# Designing a nanobody against the RelE toxin

The target is the addiction module toxin RelE from an Alphaproteobacteria bacterium.

Target sequence: MFTVVENPYFIKKASKILTDEQRIELIDFISVNYNRGDTISGSGGVKKLRFAHQTGKGKSGASRVIYLVLDQKGCVHLIDIFEKNTKENLSDADKNAMKKLTEILKK

Starting nanobody, numbered sequentially along the chain: QVQLQESGGGLVQPGGSLRLSCAASGSIFSIINMGWYRQAPGKQRELVAAIQDDGSTDYADSVKGRFTISRDNAKNTVYLQMNSLKPEDTAVYYCTAVIGPDYRLYWGQGTQVTVSS

The two are predicted to dock like this:
């Protein structure tokens, strides 16, 4: 299992979408399933994965989880989360911000 | 959808062994992995073991070397062999399955394991 690190921005976003139990389920799911996500083009290797959960604090029973796998460190950084119906497309600005973040995290 | 039926729980003395089984039915060809969680009274639920569709396995540090997850694809069943049981392994054990492509998590009803002298 990889160690899962919740980045501060992810914690803020997830607190509005997931219950504490659902957040723990997501962390445990990612710790073994981190290689299932799709790589986001232009992001520096950030992955996205759709995780279906029951409706928590938000409107939807599914979320898109944004994360980076650091194989050499044996860890996964949870970067961001969106409800299924709130943000379908990532902007070029979003992808550039992710790429800058990956450069910091890989060091 | 997917239905999960656990069996094999019970009361056992410290140092003993149990084998849990979980039979899956329904939309079983969509399952990408299966696993076991446990929850002791007053504690958070924790992942114990998982087995992927390619046969690779993962274990919590607390059970490595004592527990073994395996799968019988012909029976659509996963097993958890639990050896060298300790009182701290006392919990309700839940079978889980992950369904793609939206990675939905399904849960069994749970089976009680009690390790006590």
């Amino acid at each position: 299992m990889f160690t899962v690190v919740e980045n501060p921005y992810f914690i803020k976003k997830a607190s509005k979408i997931l219950t504490d139990e659902q957040r723990i389920e997501l962390i445990d799911f990612i710790s073994v399933n981190y290689n299932r996500g799709d790589t986001i083009s232009g992001s520096g290797g950030v992955k996205k994965l759709r995780f279906a959960h029951q409706t928590g604090k938000g409107k939807s029973g599914a979320s898109r989880v944004i994360y980076l796998v650091l194989d050499q460190k044996g860890c996964v950084h949870l970067i961001d989360i969106f409800e299924k119906n709130t943000k379908e497309n990532l902007s070029d600005a979003d992808k550039n911000a992710m790429k800058k973040l990956t450069e910091i995290l890989k060091k | 959808q997917v239905q999960l039926q656990e069996s094999g729980g019970g009361l056992v003395q410290p140092g003993g062994s149990l084998r849990l089984s979980c039979a899956a039915s329904g939309s079983i060809f969509s399952i990408i992995n299966m696993g076991w969680y446990r929850q002791a009274p007053g504690k958070q639920r924790e992942l114990v073991a998982a087995i992927q569709d390619d046969g690779s396995t993962d274990y919590a540090d607390s059970v490595k070397g004592r527990f073994t997850i395996s799968r019988d694809n012909a029976k659509n069943t996963v097993y958890l062999q639990m050896n060298s049981l300790k009182p701290e392994d006392t919990a309700v054990y839940y079978c889980t399955a992950v369904i793609g492509p939206d990675y939905r998590l399904y849960w069994g009803q749970g089976t009680q394991v009690t390790v006590s002298s």

All structures and binding outcomes here are computed predictions, and none has been measured in an experiment.

## Candidate 1: Gln52Phe, Asp58Tyr

How do two aromatic residues in the nanobody's CDR2 compare with the starting design?

Result: The candidate ranks worse and cannot be placed reliably, so the start remains the running best. Gln52 hydrogen-bonds to the target's Asn33, Arg36 and Val32 backbone, and Asp58 to the target's Met1 backbone. Bulky rings probably cannot reproduce these polar contacts.

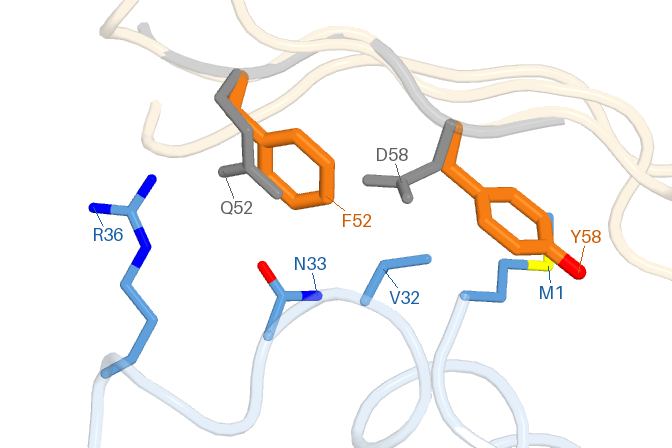
Gln52Phe and Asp58Tyr are overlaid on the earlier pose near target Met1, Val32, Asn33 and Arg36, with old side chains gray, new ones orange and target residues blue. Only one of the repeated predictions is pictured each time, with dashes for its possible hydrogen bonds; the text goes by what most predictions agree on, which may be fewer bonds.

## Candidate 2: Asn33Gln, Gln52Lys, Asp102Thr, Tyr103Phe

What happens when all three CDRs change together?

Result: The predicted effect is strongly positive, and this becomes the running best. The binder's Gln33 still hydrogen-bonds to target Asn33. Lys52 keeps the bond to the target's Val32 backbone and lies against that residue, but gives up the bonds to Asn33 and Arg36. Thr102 retains the backbone pairing with target Ala52 while leaving Arg50. Phe103 stays against target Phe29, Arg36 and Leu49, losing tyrosine's hydrogen bond to the Arg36 backbone.

Elsewhere, binder Tyr37 gains a hydrogen bond to target Asp28, Leu105 meets target Glu25, and Arg104 loosens from target Ala52. Removing a negative charge and a hydroxyl may suit the partly nonpolar patch under CDR3, but no mutation can be credited alone.

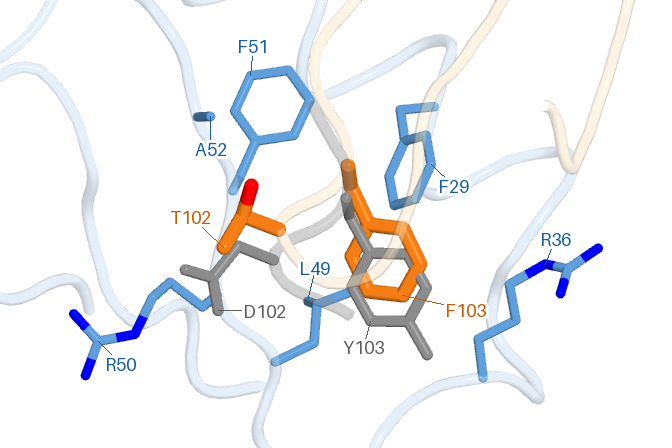
Tyr103Phe and Asp102Thr appear with target Phe29, Arg36, Leu49, Arg50, Phe51 and Ala52.

## Candidate 3: Ala50Gly, Asp58Thr, Tyr59Ser, Thr102Ser

How does the binder fare with smaller side chains in CDR2 and CDR3?

Result: It ranks far worse, with no dependable binding mode. Ala50 and Tyr59 only graze target Val32 and Met1, respectively, but Asp58 sits against both, and Thr102 pairs with the target's Ala52 backbone. Trimming these residues may cost both contact and loop rigidity.

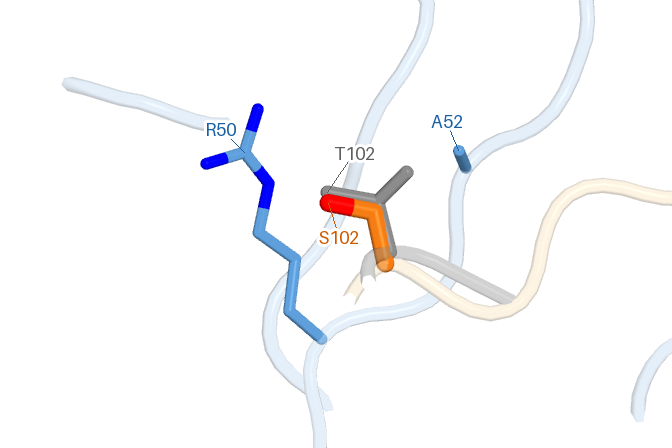
Thr102Ser is shown beside target Arg50 and Ala52.

## Candidate 4: Lys52Thr, Tyr59Phe

What is the effect of this pair of CDR2 mutations?

Result: The pair is expected to hurt badly, and the complex becomes uncertain. Threonine may be too short to reach the target's Val32 backbone as glutamine and lysine do. Tyr59 has little contact with the target, though its lost hydroxyl could also matter.

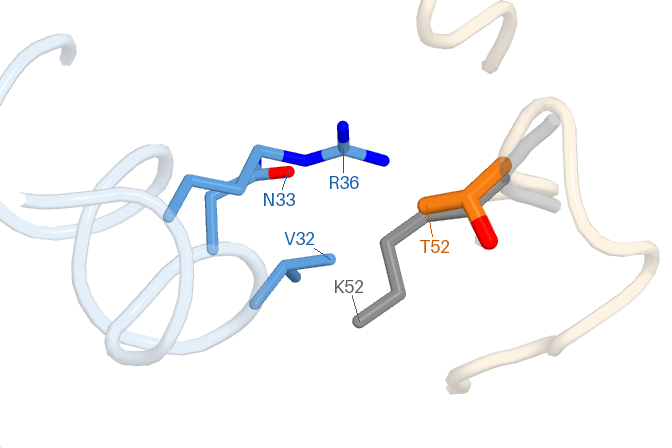
Lys52Thr is drawn with target Val32, Asn33 and Arg36.

## Candidate 5: Asp58Glu, Arg104Pro

What follows from a longer acid in CDR2 and a proline in CDR3?

Result: The predicted effect is strongly negative, leaving the pose unresolved. Glutamate keeps Asp58's charge but may overshoot the target's Met1 backbone. Arg104 only brushes target Ala52 and Gln54, yet proline there could distort the loop that positions Phe103.

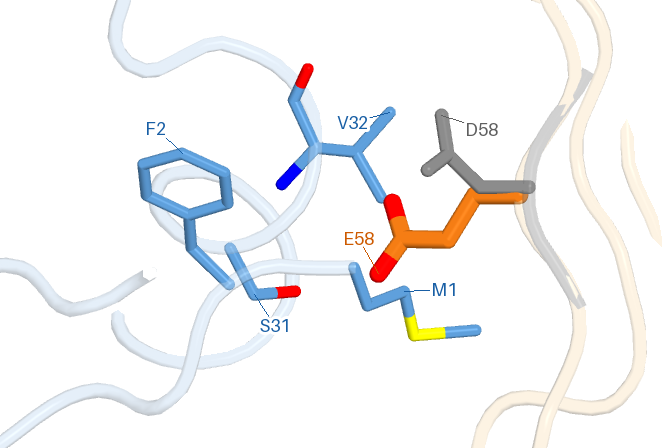
Asp58Glu is overlaid on the earlier pose near target Met1, Phe2, Ser31 and Val32.

## Candidate 6: Asp53Gln, Val98Phe

How do a neutral amide in CDR2 and a ring in CDR3 perform?

Result: They are predicted to be very harmful, and no clear docking emerges. Glutamine cannot replace Asp53's salt bridge to target Arg36. Val98 already rests against Phe29 on the target's helix, where a larger residue may not fit.

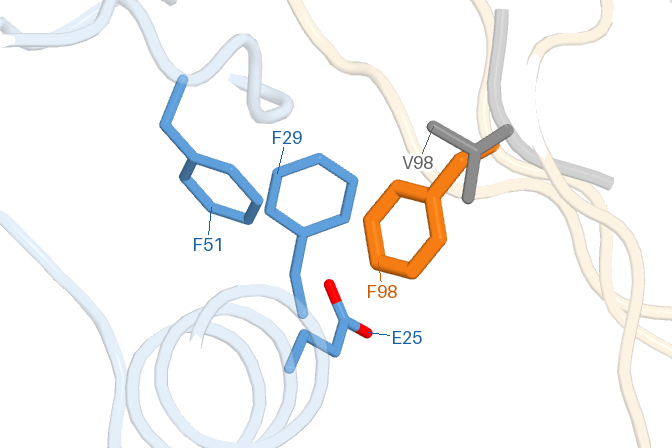
Val98Phe appears with target Glu25, Phe29 and Phe51.

## Candidate 7: Ile32Asn, Gln33Leu, Asp58Ser, Thr102Tyr

Where does this set, spread over all three CDRs, rank?

Result: It ranks far below the running best, and its placement is unreliable. The mutations remove Ile32's nonpolar contact with target Arg36, Gln33's ability to hydrogen-bond to target Asn33, and Asp58's carboxylate beside target Met1. They also add bulk by target Ala52. Any of these could be responsible.

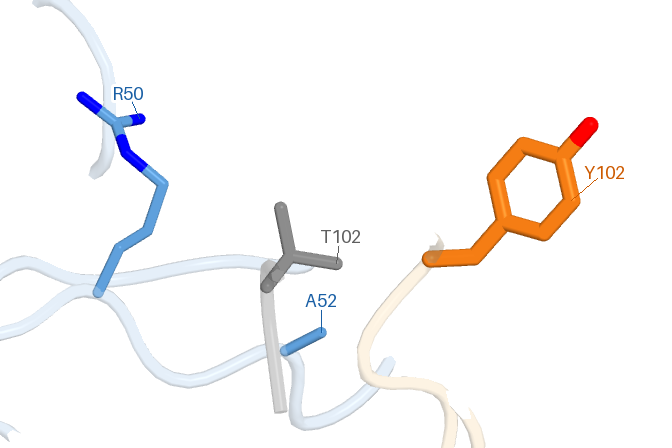
Thr102Tyr is overlaid on the earlier pose beside target Arg50 and Ala52.

## Candidate 8: Ile32Asn, Asp53Pro

What do an asparagine in CDR1 and a proline in CDR2 do together?

Result: They are expected to hurt greatly, with no well-defined complex. Both original residues hold Arg36 in a target loop, Ile32 through a backbone hydrogen bond and side-chain contact, and Asp53 through a salt bridge. The candidate probably weakens this grip from both sides.

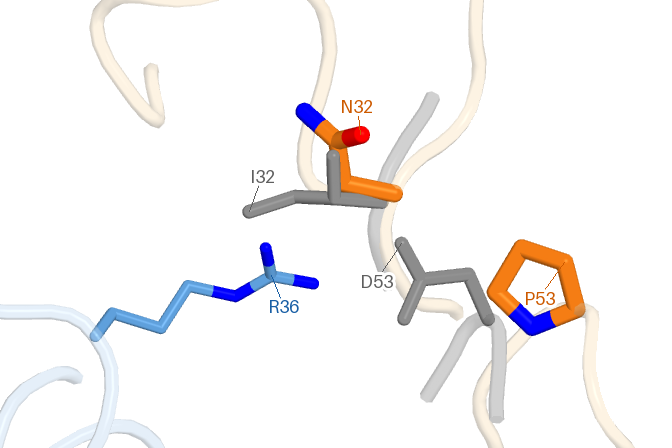
Ile32Asn and Asp53Pro are shown with target Arg36.

## Candidate 9: Lys52Arg, Asp58Leu, Thr102Trp, Leu105Lys

How do these mutations in CDR2 and CDR3 compare with the running best?

Result: The candidate ranks far worse and has no trustworthy pose. Arginine is broader than lysine beside target Val32, leucine cannot make Asp58's hydrogen bond to target Met1, and tryptophan may crowd target Ala52. Lys105 could in principle pair with target Glu25, but any such benefit is hidden.

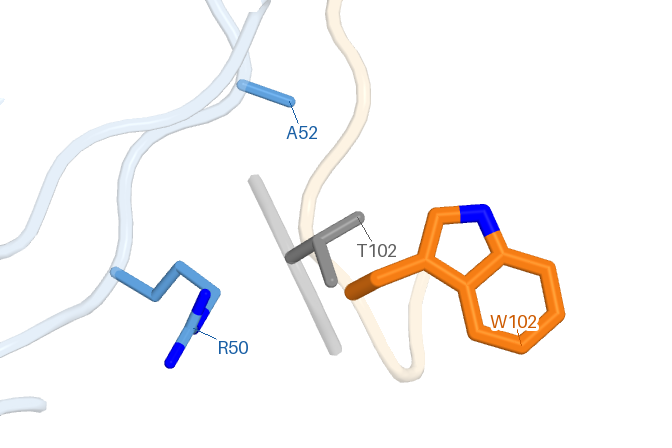
Thr102Trp is overlaid on the earlier pose near target Arg50 and Ala52.

## Candidate 10: Ile32Asp

What does a single acidic residue in CDR1 do?

Result: This mutation alone is predicted to be very harmful, leaving the binding mode uncertain. Ile32 lies against target Arg36, so aspartate might seem to offer a salt bridge. The outcome suggests that this position instead needs a nonpolar side chain, either to cushion the arginine or to support CDR1.

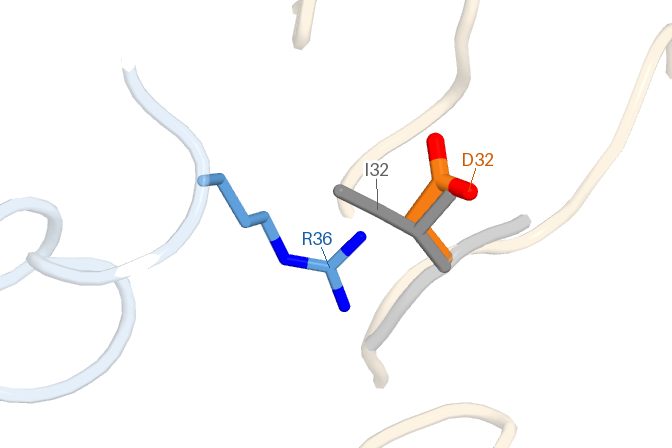
Ile32Asp is drawn next to target Arg36.

## Candidate 11: Ile32Phe, Phe103Trp, Arg104Tyr, Leu105Asp

What comes of three new aromatic side chains and an acid across CDR1 and CDR3?

Result: The predicted effect is strongly negative, and the binder finds no clear position. Phe103 nestles among target Phe29, Arg36 and Leu49, where tryptophan may be too large. Phe32 could also crowd target Arg36, and Asp105 may repel target Glu25. Tyr104 replaces a marginal contact, and its role is unclear.

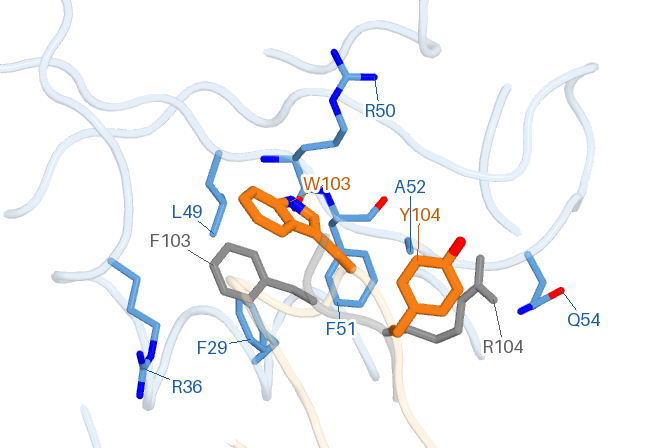
Phe103Trp and Arg104Tyr are overlaid on the earlier pose with target Phe29, Arg36, Leu49, Arg50, Phe51, Ala52 and Gln54.

## Candidate 12: Ala50Thr, Asp53Trp, Thr102Met, Phe103His

How does the binder respond to paired changes in CDR2 and CDR3?

Result: The set is expected to hurt severely, and the docking is unresolved. Trp53 removes the salt bridge to target Arg36, while His103 puts a more polar ring against target Phe29 and Leu49. Thr50 and Met102 add bulk near target Val32 and Ala52, with effects that cannot be separated.

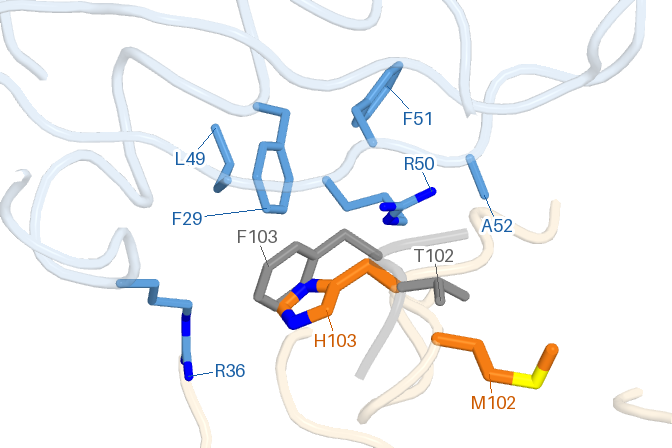
Phe103His and Thr102Met are overlaid on the earlier pose with target Phe29, Arg36, Leu49, Arg50, Phe51 and Ala52.

## Candidate 13: Gln33Asn, Asp53Trp, Val98Arg, Arg104Ile

What happens when the starting residue returns in CDR1 alongside changes in CDR2 and CDR3?

Result: The candidate ranks far worse, without a reliable structure for the complex. Asparagine hydrogen-bonds to target Asn33 in the starting design, and Arg104 has little contact to lose. Likelier causes are the missing salt bridge to target Arg36 and a long, charged Arg98 against target Phe29.

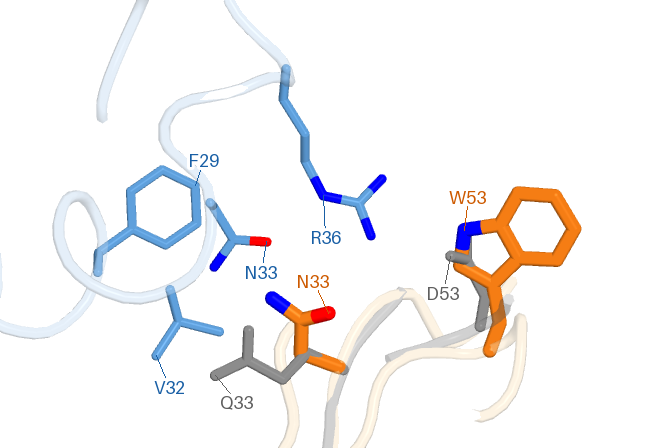
Asp53Trp and Gln33Asn are overlaid on the earlier pose near target Phe29, Val32, Asn33 and Arg36.

## Candidate 14: Ile32Val, Leu105Phe

How do a smaller nonpolar residue in CDR1 and a larger one in CDR3 fare?

Result: The pair is predicted to be helpful and becomes the running best. The binder's Val32 preserves isoleucine's contacts with target Arg36. Phe105 keeps leucine's contact with target Glu25 and also reaches target Phe29 and Phe51, while framework Trp107 gains a hydrogen bond to Glu25. The added aromatic packing is a plausible cause, though neither mutation is tried alone.

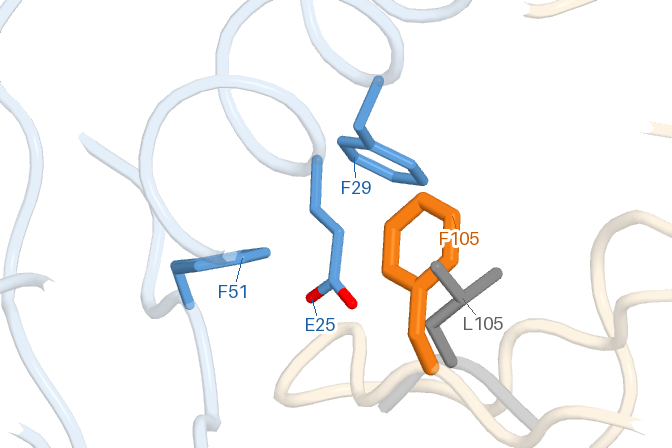
Leu105Phe appears with target Glu25, Phe29 and Phe51.

## Candidate 15: Gln33Glu, Val98Phe

What is the effect of an acid in CDR1 with a ring in CDR3?

Result: The predicted effect is strongly negative, and the pose is uncertain. Glutamate, unlike glutamine, cannot donate a side-chain hydrogen bond to target Asn33. Phe98 may crowd target Phe29, consistent with candidate 6, although both candidates carry another mutation.

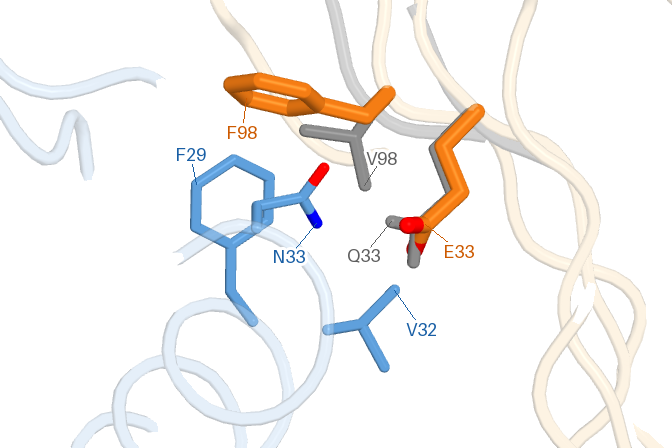
Val98Phe and Gln33Glu are overlaid on the earlier pose near target Phe29, Val32 and Asn33.

## Candidate 16: Phe105Asn

How does a small polar residue perform at this CDR3 position?

Result: It is expected to hurt, so Phe105 stays. Asn105 only skims target Glu25 and Phe51 and loses Phe29, and the binder's Trp107 no longer hydrogen-bonds to Glu25. This single change supports the idea that a large nonpolar side chain suits the patch between the target's helix and strand.

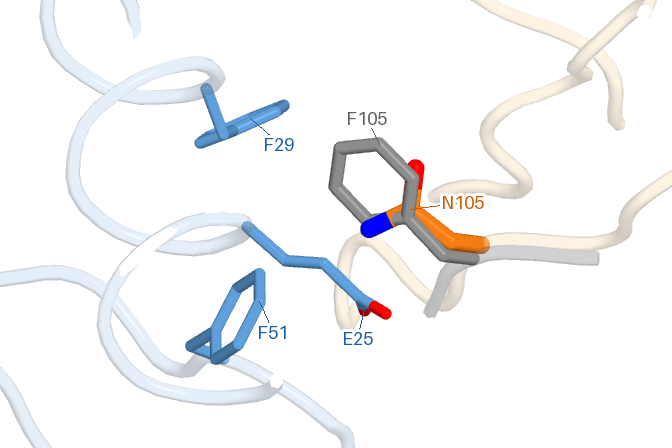
Phe105Asn is shown with target Glu25, Phe29 and Phe51.

## Candidate 17: Ile99Val

What does shortening one CDR3 side chain by a carbon do?

Result: The candidate ranks better and becomes the running best. Neither residue steadily contacts the target, so the effect is probably indirect, through the loop's shape. Binder Phe103 now makes backbone hydrogen bonds with target Arg50 and Ala52, while Thr102 trades its backbone bond to Ala52 for packing against it.

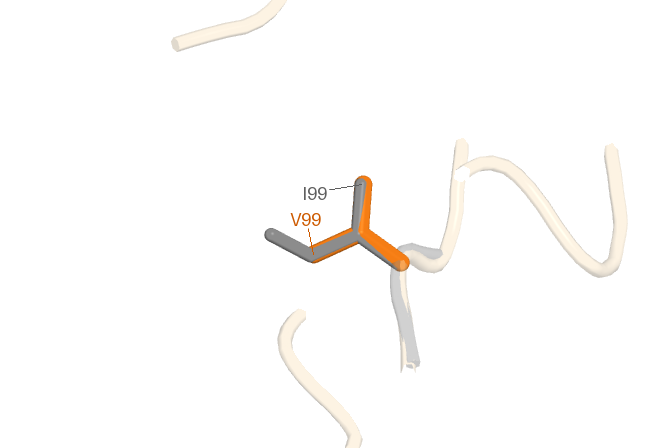
Ile99Val is shown with no target residue close enough to be drawn.

## What this target wants from a binder

Candidate 17 is the overall best, carrying Ile32Val, Asn33Gln, Gln52Lys, Ile99Val, Asp102Thr, Tyr103Phe and Leu105Phe. It ranks far better than the start, and its predicted interface is moderately confident.

Final sequence: QVQLQESGGGLVQPGGSLRLSCAASGSIFSIVQMGWYRQAPGKQRELVAAIKDDGSTDYADSVKGRFTISRDNAKNTVYLQMNSLKPEDTAVYYCTAVVGPTFRFYWGQGTQVTVSS

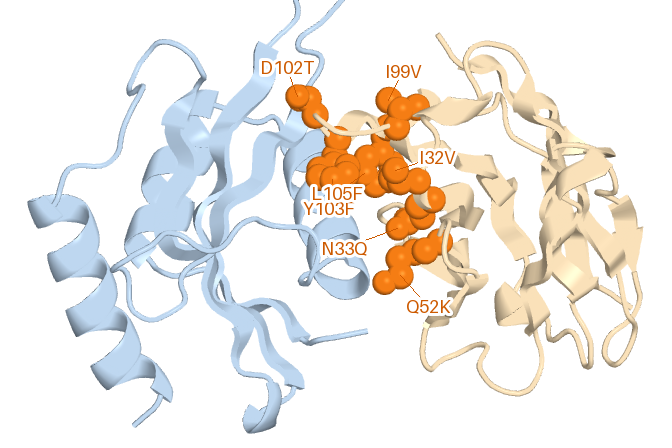
The final complex shows the target in pale blue, the binder in pale orange and the side chains that differ from the start as orange spheres.

The predictions favor a nonpolar CDR3 surface around target Phe29: compact Val98, Phe103 reaching toward target Leu49, and Phe105 reaching toward target Phe51. They also favor valine at binder position 99 and a small threonine at 102, with the loop's backbone paired to the target strand at Arg50 and Ala52.

Target Arg36 is best served by binder Asp53 and a branched nonpolar residue at binder position 32. The favored polar contacts join binder Gln33 to target Asn33, Lys52 to the target's Val32 backbone, and Asp58 to its Met1 backbone. Framework Tyr37, Arg45 and Trp107, none of them varied here, engage the target helix's Asp28, Glu21 and Glu25, respectively.

The predictions argue most directly against aspartate at binder position 32 and asparagine at 105. Replacing Asp53 or Asp58, or putting large side chains at 98 or 102, also looks unfavorable, though that evidence comes only from combined mutations.